Q: The target is a blue (type 1) copper domain-containing protein from a Deltaproteobacteria bacterium, possibly just one domain of it.

Target sequence: MKNILLALVLTQIACSEKETEEGTCGTTHTVTTTDDSSDMESYMDFSPEDLTIAVGDCVNFVMSSTHNAVEVSQETYDSLGSTALDGGFEVGYGETQEIYFGEAGMHYYVCQPHAGGEMIGTITVE

Starting minibinder, 91 residues: DSKEIKIIVRKIFMLIDEIFELIKKKKKKDDDDDKKKKKKDKKFFEKLEEILDEVEEVAKEKPGMSRETRLKKLKKLREKIEELFKDFLNN

Backbone model:
Amino acid sequence: MKNILLALVLTQIACSEKETEEGTCGTTHTVTTTDDSSDMESYMDFSPEDLTIAVGDCVNFVMSSTHNAVEVSQETYDSLGSTALDGGFEVGYGETQEIYFGEAGMHYYVCQPHAGGEMIGTITVE
Amino acid sequence: DSKEIKIIVRKIFMLIDEIFELIKKKKKKDDDDDKKKKKKDKKFFEKLEEILDEVEEVAKEKPGMSRETRLKKLKKLREKIEELFKDFLNN
Repeated sequence: MKNILLALVLTQIACSEKETEEGTCGTTHTVTTTDDSSDMESYMDFSPEDLTIAVGDCVNFVMSSTHNAVEVSQETYDSLGSTALDGGFEVGYGETQEIYFGEAGMHYYVCQPHAGGEMIGTITVE
Repeated sequence: DSKEIKIIVRKIFMLIDEIFELIKKKKKKDDDDDKKKKKKDKKFFEKLEEILDEVEEVAKEKPGMSRETRLKKLKKLREKIEELFKDFLNN
């Protein structure tokens, strides 16, 4: 069976393929949440809301226990909906997750329970 | 849209967050299998979901509905949520 022999060879060569897949962030950017309930203008926000990064950069999402970050379609984002994009990223409540962006394009995401209050964000990869 | 609409919607969602937190605390104390209580809880959440659906619809900018009208409706919807929760706690 070629899997065992191929796996041994791939693990040695895959050291460089690992670096090309995900382990090599250019710059790591951070998105946090605002949780100051005494200020409704800065309560329930991603910070920064709109982020521009380079191809090959990463974003480290740091979510408090009341907020998630779920990728959505542009139509869902524009309508303040909460339906997850198939195959999109999801960062759960109180989780910290670093996500690699290897292709140029636009990403739209929301906090699902708070999207209607404009807890929404974008990542532009260029 | 207007900052005032965003603020009242956020106040509604903060109220919802507080309600869920209070219900979670009560669930940890009432760990027995009471079918009456589960049916009451389900009715409460169904009614709450209906009100929240209306919040989302009223918050949208619509031709023919002024910001002042949307704001007044949203304030009434917040009051509905408060009354629904008071009834839930008392029954």

Where do they meet?

A: The site is mostly loops, including target residues S37 to D45 and Q112 to M119. Binder helix 1 lies across it, with I7, K11 and M14 against target M40, and F13 and D17 at target H114. Binder K3, K6 and R10 meet the target's acidic E41, E118 and D45, respectively. All structures and binding outcomes here are computed predictions, not measurements.

Q: Call the best design so far the parent. What does K60→A do to it?

A: Predicted binding is unchanged, so the parent stays. Neither lysine nor alanine at this binder loop position keeps a lasting contact with the target.

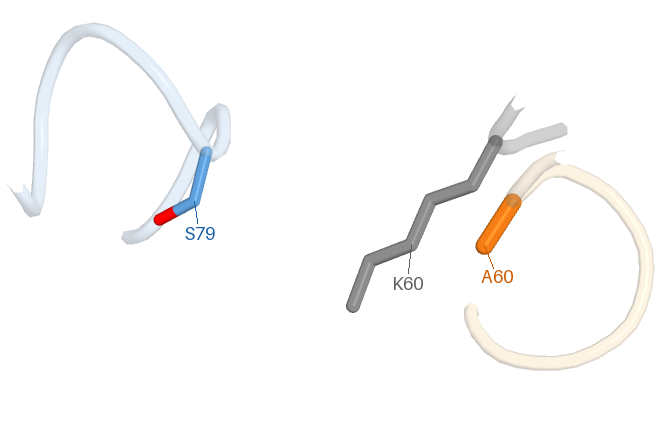
K60→A near target S79, with the old side chain gray, the new one orange and the target blue. In every panel, a dashed line is a polar contact in that particular model; the discussion ignores those that don't recur across predictions.

Q: What about R10→G?

A: Predicted binding is far weaker. From helix 1, the arginine hydrogen-bonds to the backbone of target M40, Y43, M44 and G117 and forms a salt bridge with D45. Glycine has no side chain to do this and also tends to loosen helices. Both effects may explain why the mutant cannot be placed reliably on the target. R10 stays.

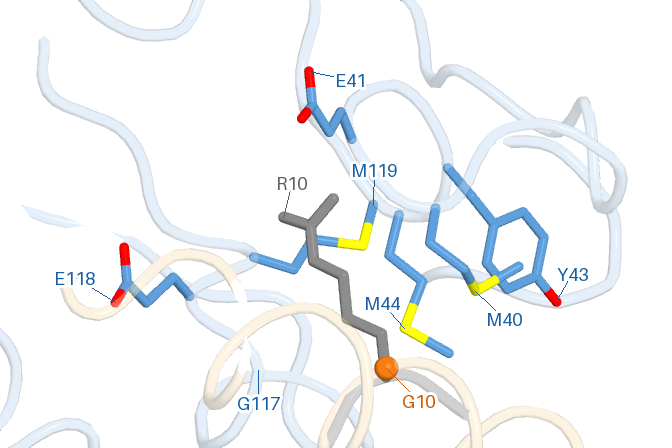
R10→G laid onto the parent's pose, with target M40, Y43, M44 and G117.

Q: How does K3→L + R10→K + F13→Y + D17→H fare?

A: The set is computed to be highly unfavorable and is dropped. All four mutations alter helix 1 contacts: K3 pairs with target E41, R10 holds target backbone, F13 rests on target M44 and H114, and D17 hydrogen-bonds to H114. Lysine keeps arginine's charge but lacks its broad array of hydrogen-bond donors, a plausible cost. The mutant has no dependable pose, however, and no single mutation can be blamed.

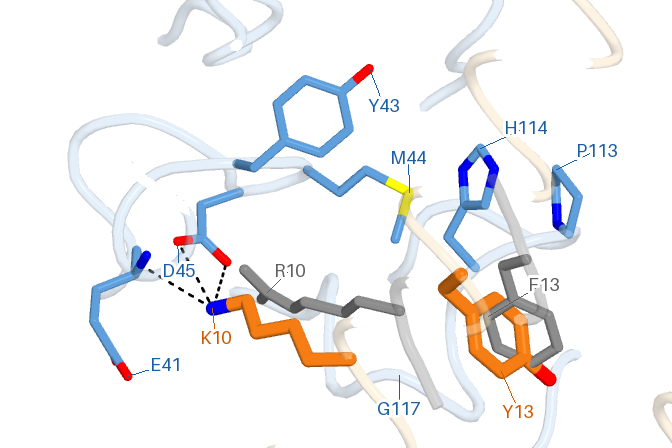
R10→K + F13→Y, with target Y43, M44, D45 and H114.

Q: And L52→N?

A: Predicted binding is improved, and this mutant becomes the parent. Neither residue at this helix 2 position steadily touches the target. Elsewhere, binder R10 gains a hydrogen bond to target E41's backbone and binder A59 meets target G116, while binder K11 leaves target M40. The binder may sit a little differently, but no direct contact explains the gain.

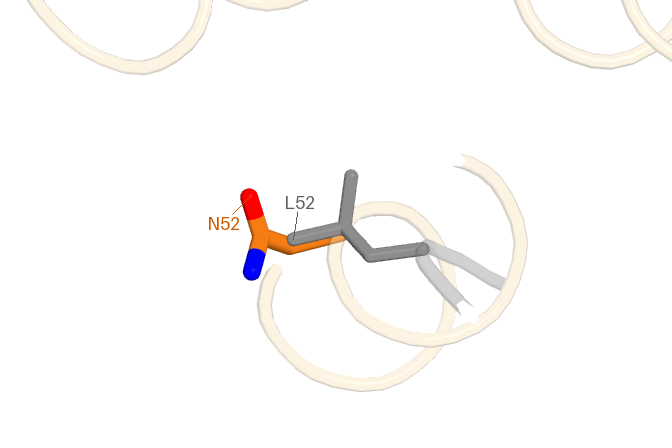
L52→N, with no target residue close enough to draw.

Q: What happens with I7→L?

A: Predicted binding stays about level, and I7 is retained. Both hydrophobic isomers reach target M40 from helix 1. Leucine also touches target E41, while binder R10 loses its hydrogen bond to M40's backbone, so the changes may offset each other.

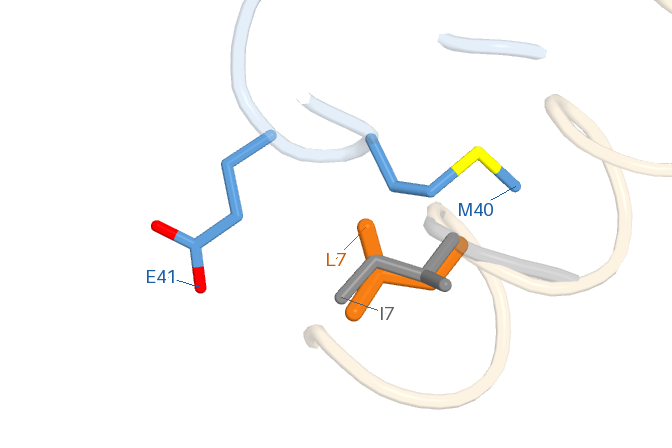
I7→L beside target M40 and E41.

Q: What does E56→Q do?

A: Predicted binding is stronger, and Q56 is carried forward. On helix 2, glutamate only grazes target P113, whereas glutamine hydrogen-bonds to the backbone of target Q112, P113, A115 and G116. The likely reason is that an amide can donate hydrogen bonds to backbone carbonyls, which a charged carboxylate of similar size cannot. Binder K6 also gains a salt bridge with target E118, and binder K11 and D17 settle against target M40 and T66, respectively. Binder V9 loses contact with target G117.

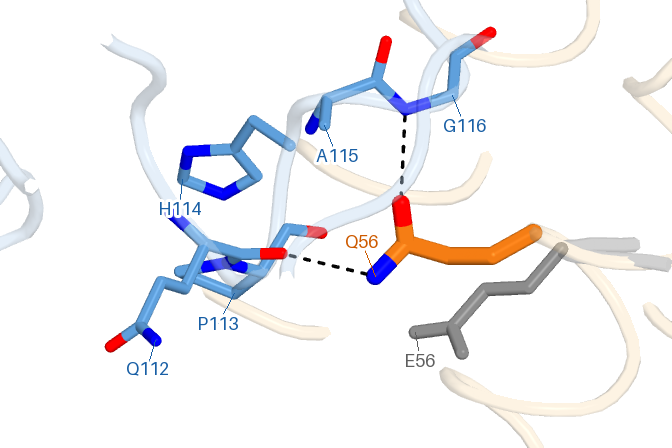
E56→Q beside the target loop from Q112 to G116.

Q: What is the effect of K60→A on this parent?

A: Here predicted binding is reduced, so K60 stays. The lysine now brushes target S79, L80 and G81, while alanine only skims S79. Binder Q56 loses its bond to target A115 and binder D17 leaves target T66, although binder V9 regains target G117. A previously neutral mutation seems to matter once this loop lies against the target.

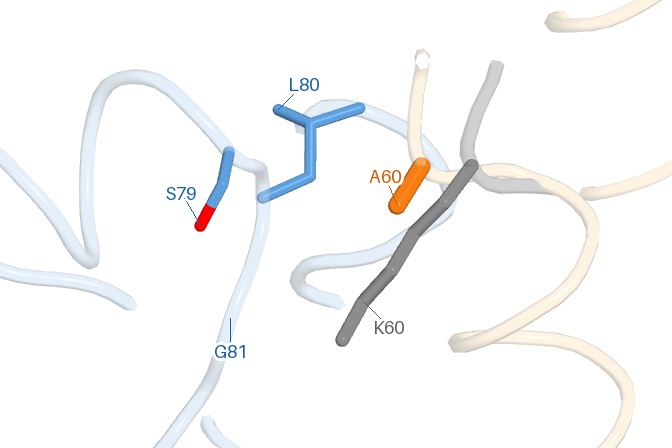
K60→A with target S79, L80 and G81.

Q: And E83→A?

A: It is computed to be neutral and is not kept. This helix 3 position has no persistent target contact with either side chain.

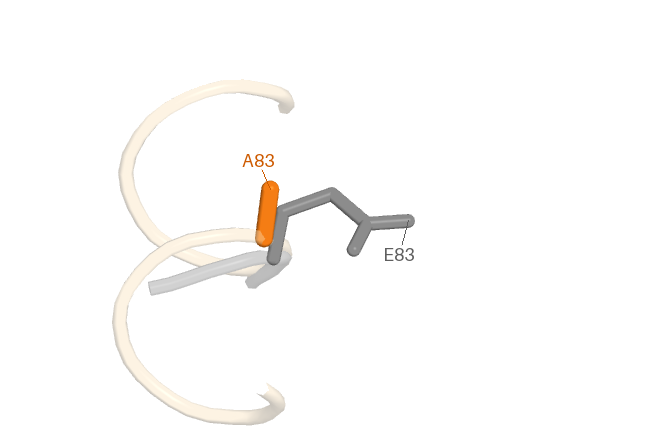
E83→A, with no target residue in drawing range.

Q: What comes of D1→M + I7→K + V9→T + D33→N?

A: The combination is computed to be favorable and becomes the parent. At the binder's N-terminus, D1 puts a negative charge near target E118, whereas methionine rests against that residue, plausibly relieving repulsion. In helix 1, K7 gives up isoleucine's contact with target M40, and T9, like valine, only grazes target G116 and G117. Loop position 33 stays off the interface.

Binder Q56 now also leans on target G116, and binder K60 lies against target L80 and hydrogen-bonds to its backbone. Binder K3 and R10 lose some contact around target M40 and E41. The credit belongs to the whole set, since no mutation is isolated.

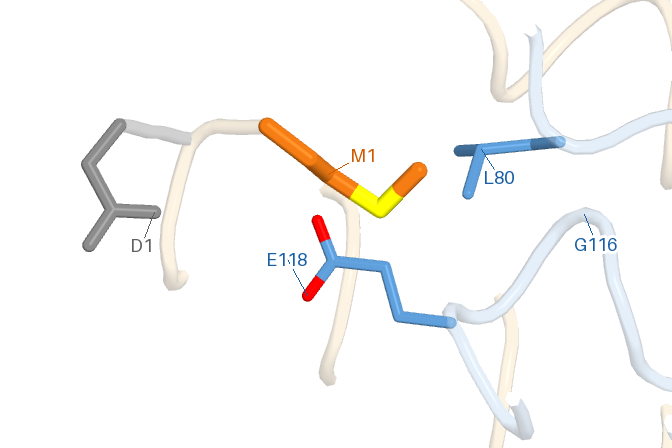
D1→M with target L80, G116 and E118, the old binder laid onto the new pose.

Q: How about K3→Y + K6→G + F13→L + A59→R?

A: Predicted binding is sharply reduced, and the parent stands. In helix 1, G6 loses lysine's salt bridge with target E118, Y3 makes no stable contact, and L13 still touches target M44 and H114. From helix 2, R59 reaches target L80 and G116 and forms its own salt bridge with E118, but binder M1 and R10 lose their hold on that residue. Disrupted contacts around E118, a glycine within a helix and the lost aromatic ring could each contribute. New contacts at one position need not mean a net gain.

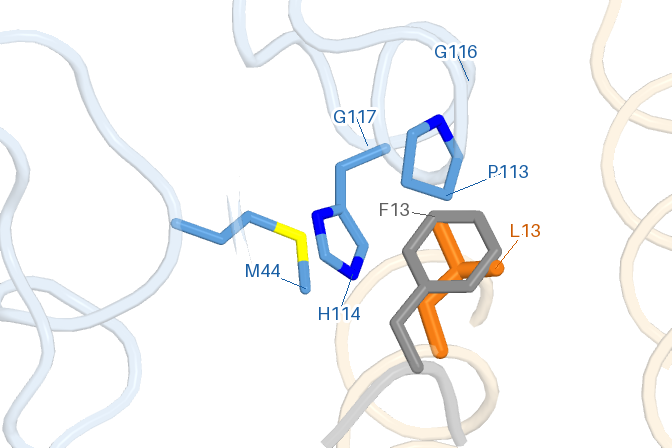
F13→L with target M44, P113, H114, G116 and G117.

Q: What does the binder's D41→F do?

A: Predicted binding is essentially the same, so aspartate remains. Neither it nor the large aromatic ring engages the target from this part of helix 2.

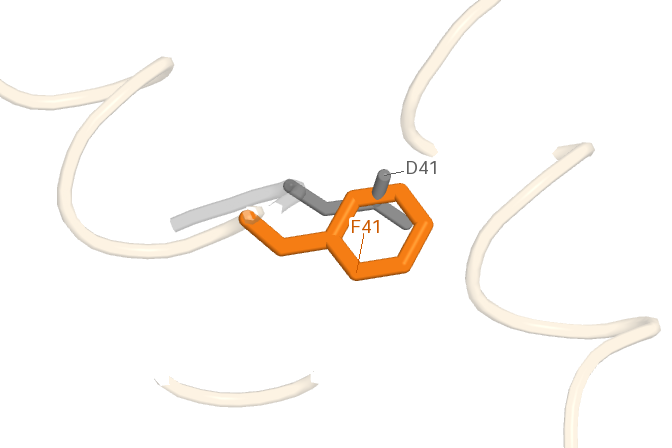
Binder D41→F, with no target residue near enough to show.

Q: And N52→Q?

A: Predicted binding is weaker, and N52 is kept. In the current parent, this helix 2 asparagine hydrogen-bonds to the backbone of target P113, which glutamine merely brushes. Binder K11, D17 and Q56 also lose packing against target M40, T66 and P113, respectively, though binder F13 gains target G117. Both side chains are amides, so the extra methylene probably spoils the fit.

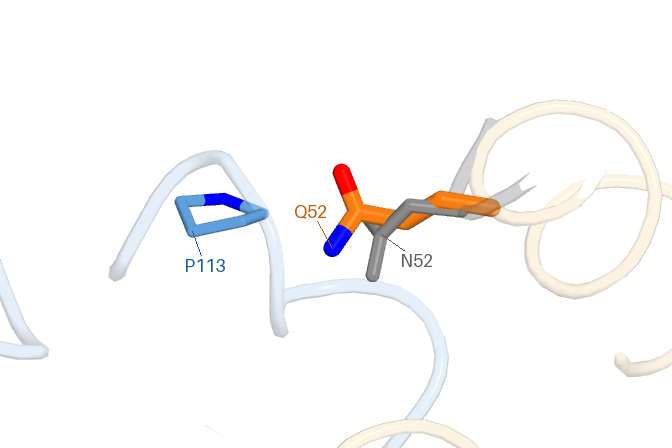
N52→Q beside target P113.

Q: What about K26→R?

A: Predicted binding is unchanged, as is the parent. The swap preserves a positive charge at a helix 1 position outside the interface.

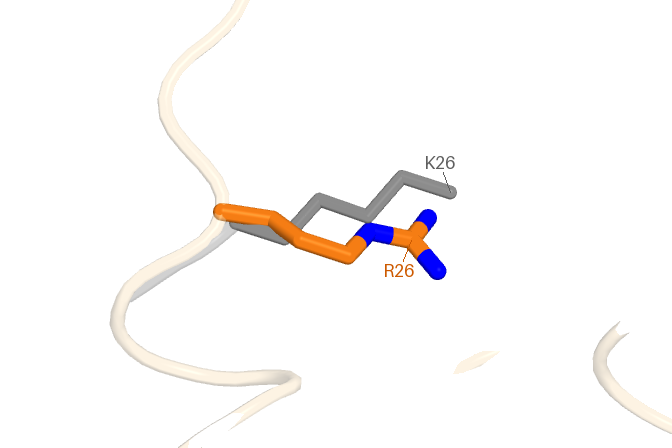
K26→R, with no target residue close enough to appear.

Q: How does M14→N + E21→Q + N52→L + Q56→L turn out?

A: It is computed to be strongly unfavorable and is discarded, with no trustworthy bound arrangement. In the parent's helix 1, M14 nestles against target S37, M40 and Y43, and E21 hydrogen-bonds to target S65. Asparagine is shorter and more polar than methionine, and the helix 2 leucines cannot make the side-chain hydrogen bonds that N52 and Q56 offer the target's P113 loop. Several anchors probably fail together, but their shares cannot be separated.

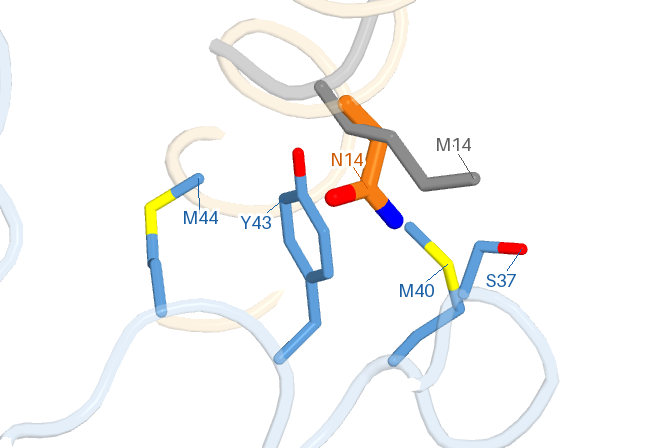
M14→N laid onto the parent's pose, with target S37, M40, Y43 and M44.

Q: What happens with K3→P?

A: Predicted binding holds steady, and K3 stays. Lysine by now only skims target E41, and proline has no lasting contact. Proline often breaks helices, but may be tolerated this near the start of helix 1.

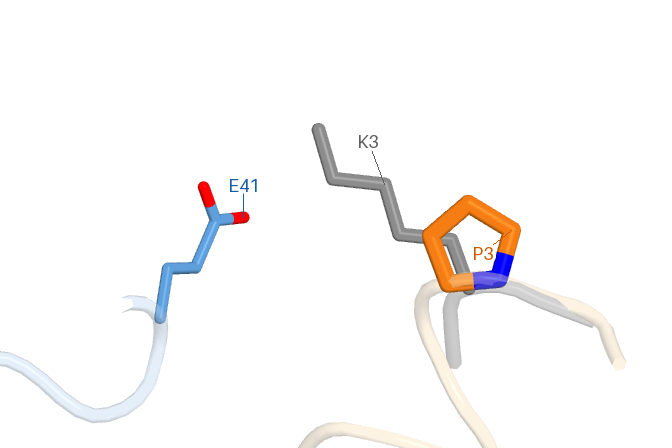
K3→P near target E41.

Q: And K11→Y?

A: The mutation is computed to be neutral and is not adopted. Tyrosine loses the contact that lysine makes from helix 1 to target M40, suggesting that this contact contributes little.

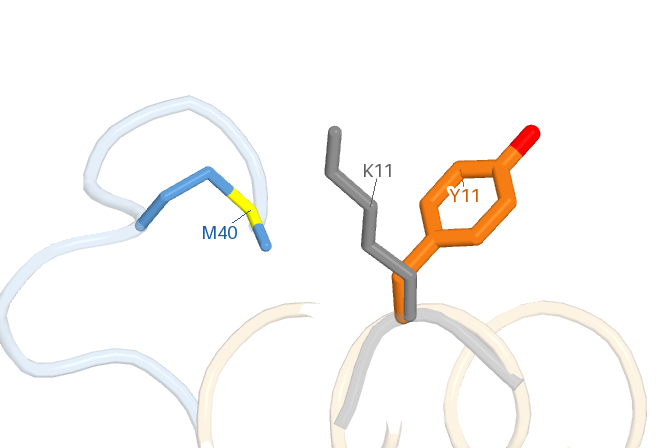
K11→Y near target M40.

Q: What of the binder's S66→T?

A: Predicted binding is about the same, so serine stays. Threonine adds a methyl group in a binder loop where neither residue holds on to the target.

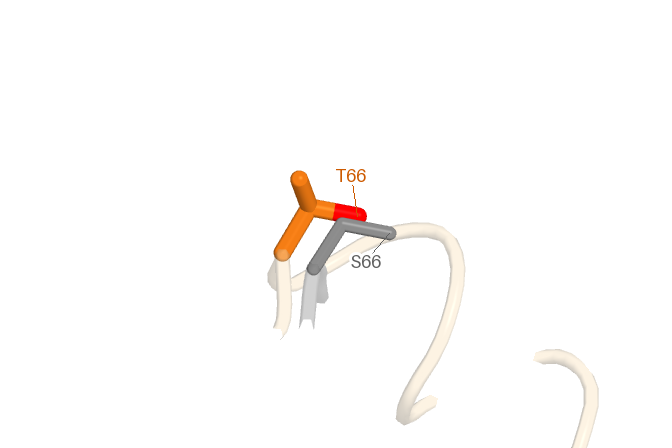
Binder S66→T, with no target residue within drawing distance.

Q: What does E82→K do?

A: It leaves predicted binding unchanged and is not carried forward. Neither residue engages the target from helix 3, which probably explains why even a charge reversal is tolerated.

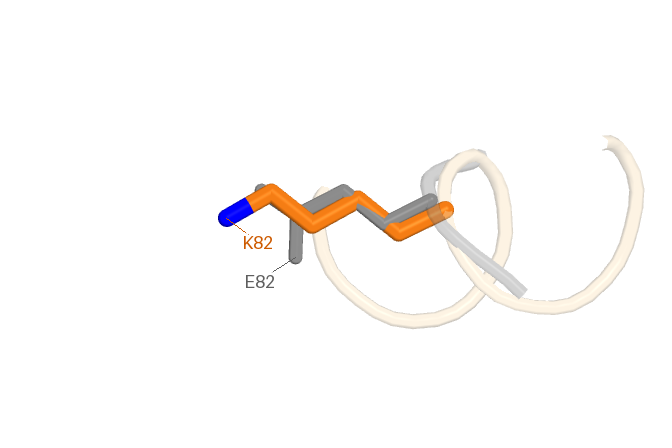
E82→K, with no target residue nearby to draw.

Q: And T9→V + M14→L + E18→Q + K60→A?

A: Predicted binding is reduced, so the parent is retained. Helix 1 changes little at the mutated positions: V9 still grazes target G116 and G117, L14 keeps methionine's partners, and position 18 stays out of contact. In the loop, A60 loses lysine's packing and hydrogen bond with target L80. Binder Q56 loses contacts with target P113 and A115, and binder D17 with target T66. This resembles K60→A in the parent that first carries Q56, making it a likely contributor, though the other mutations may matter too.

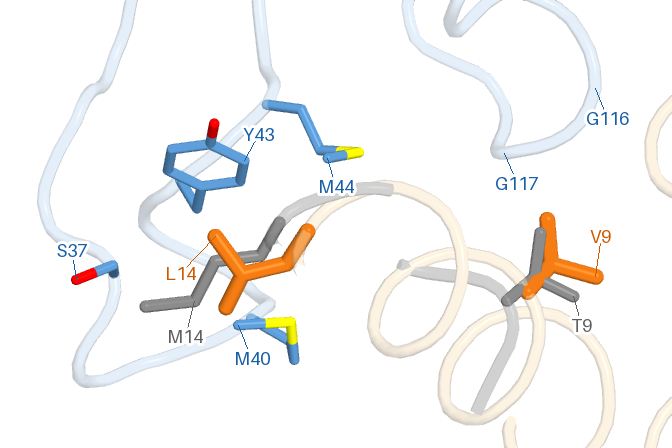
M14→L + T9→V, with target S37, M40, Y43, G116 and G117.

Q: Which design is best overall?

A: The one carrying D1→M + I7→K + V9→T + D33→N + L52→N + E56→Q. Its predicted binding is far stronger than the starting design's, and its interface is modeled with confidence.

Final sequence: MSKEIKKITRKIFMLIDEIFELIKKKKKKDDDNDKKKKKKDKKFFEKLEEINDEVQEVAKEKPGMSRETRLKKLKKLREKIEELFKDFLNN

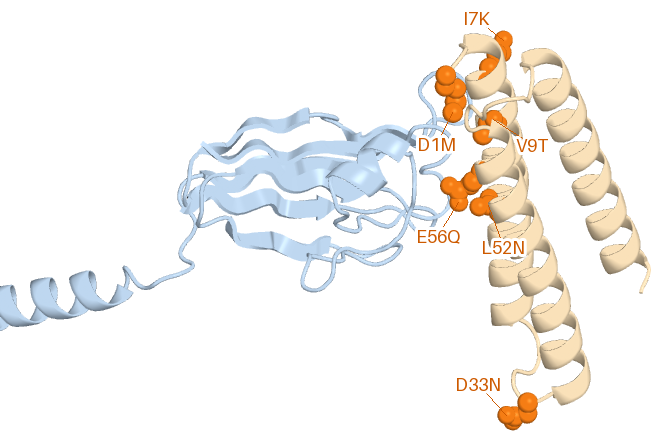
The final complex, with the target pale blue, the binder pale orange and side chains that differ from the start as orange spheres.

Q: What does this target want from a binder?

A: The predictions favor side chains that hydrogen-bond to its exposed loop backbone. On the binder, that means arginine at 10, which also pairs with target D45, a short amide at 52 and a longer one at 56 for the target's P113 loop, and lysine at 60 to reach target L80.

Around these, the favored design places hydrophobic F13 and M14 against target M40, Y43, M44 and H114, and acidic D17 and E21 toward target H114 and S65. Binder K6 and an uncharged M1 meet target E118. Support for these choices is less direct, because they are mutated only in groups.

The predictions argue against glycine at 10, leucine or glutamine at 52, glutamate at 56, and alanine at 60 once that loop reaches the target. Glycine at 6 and an acid near target E118 are also suspect. The single swaps at binder positions 3, 7, 11, 26, 41, 66, 82 and 83 make little computed difference.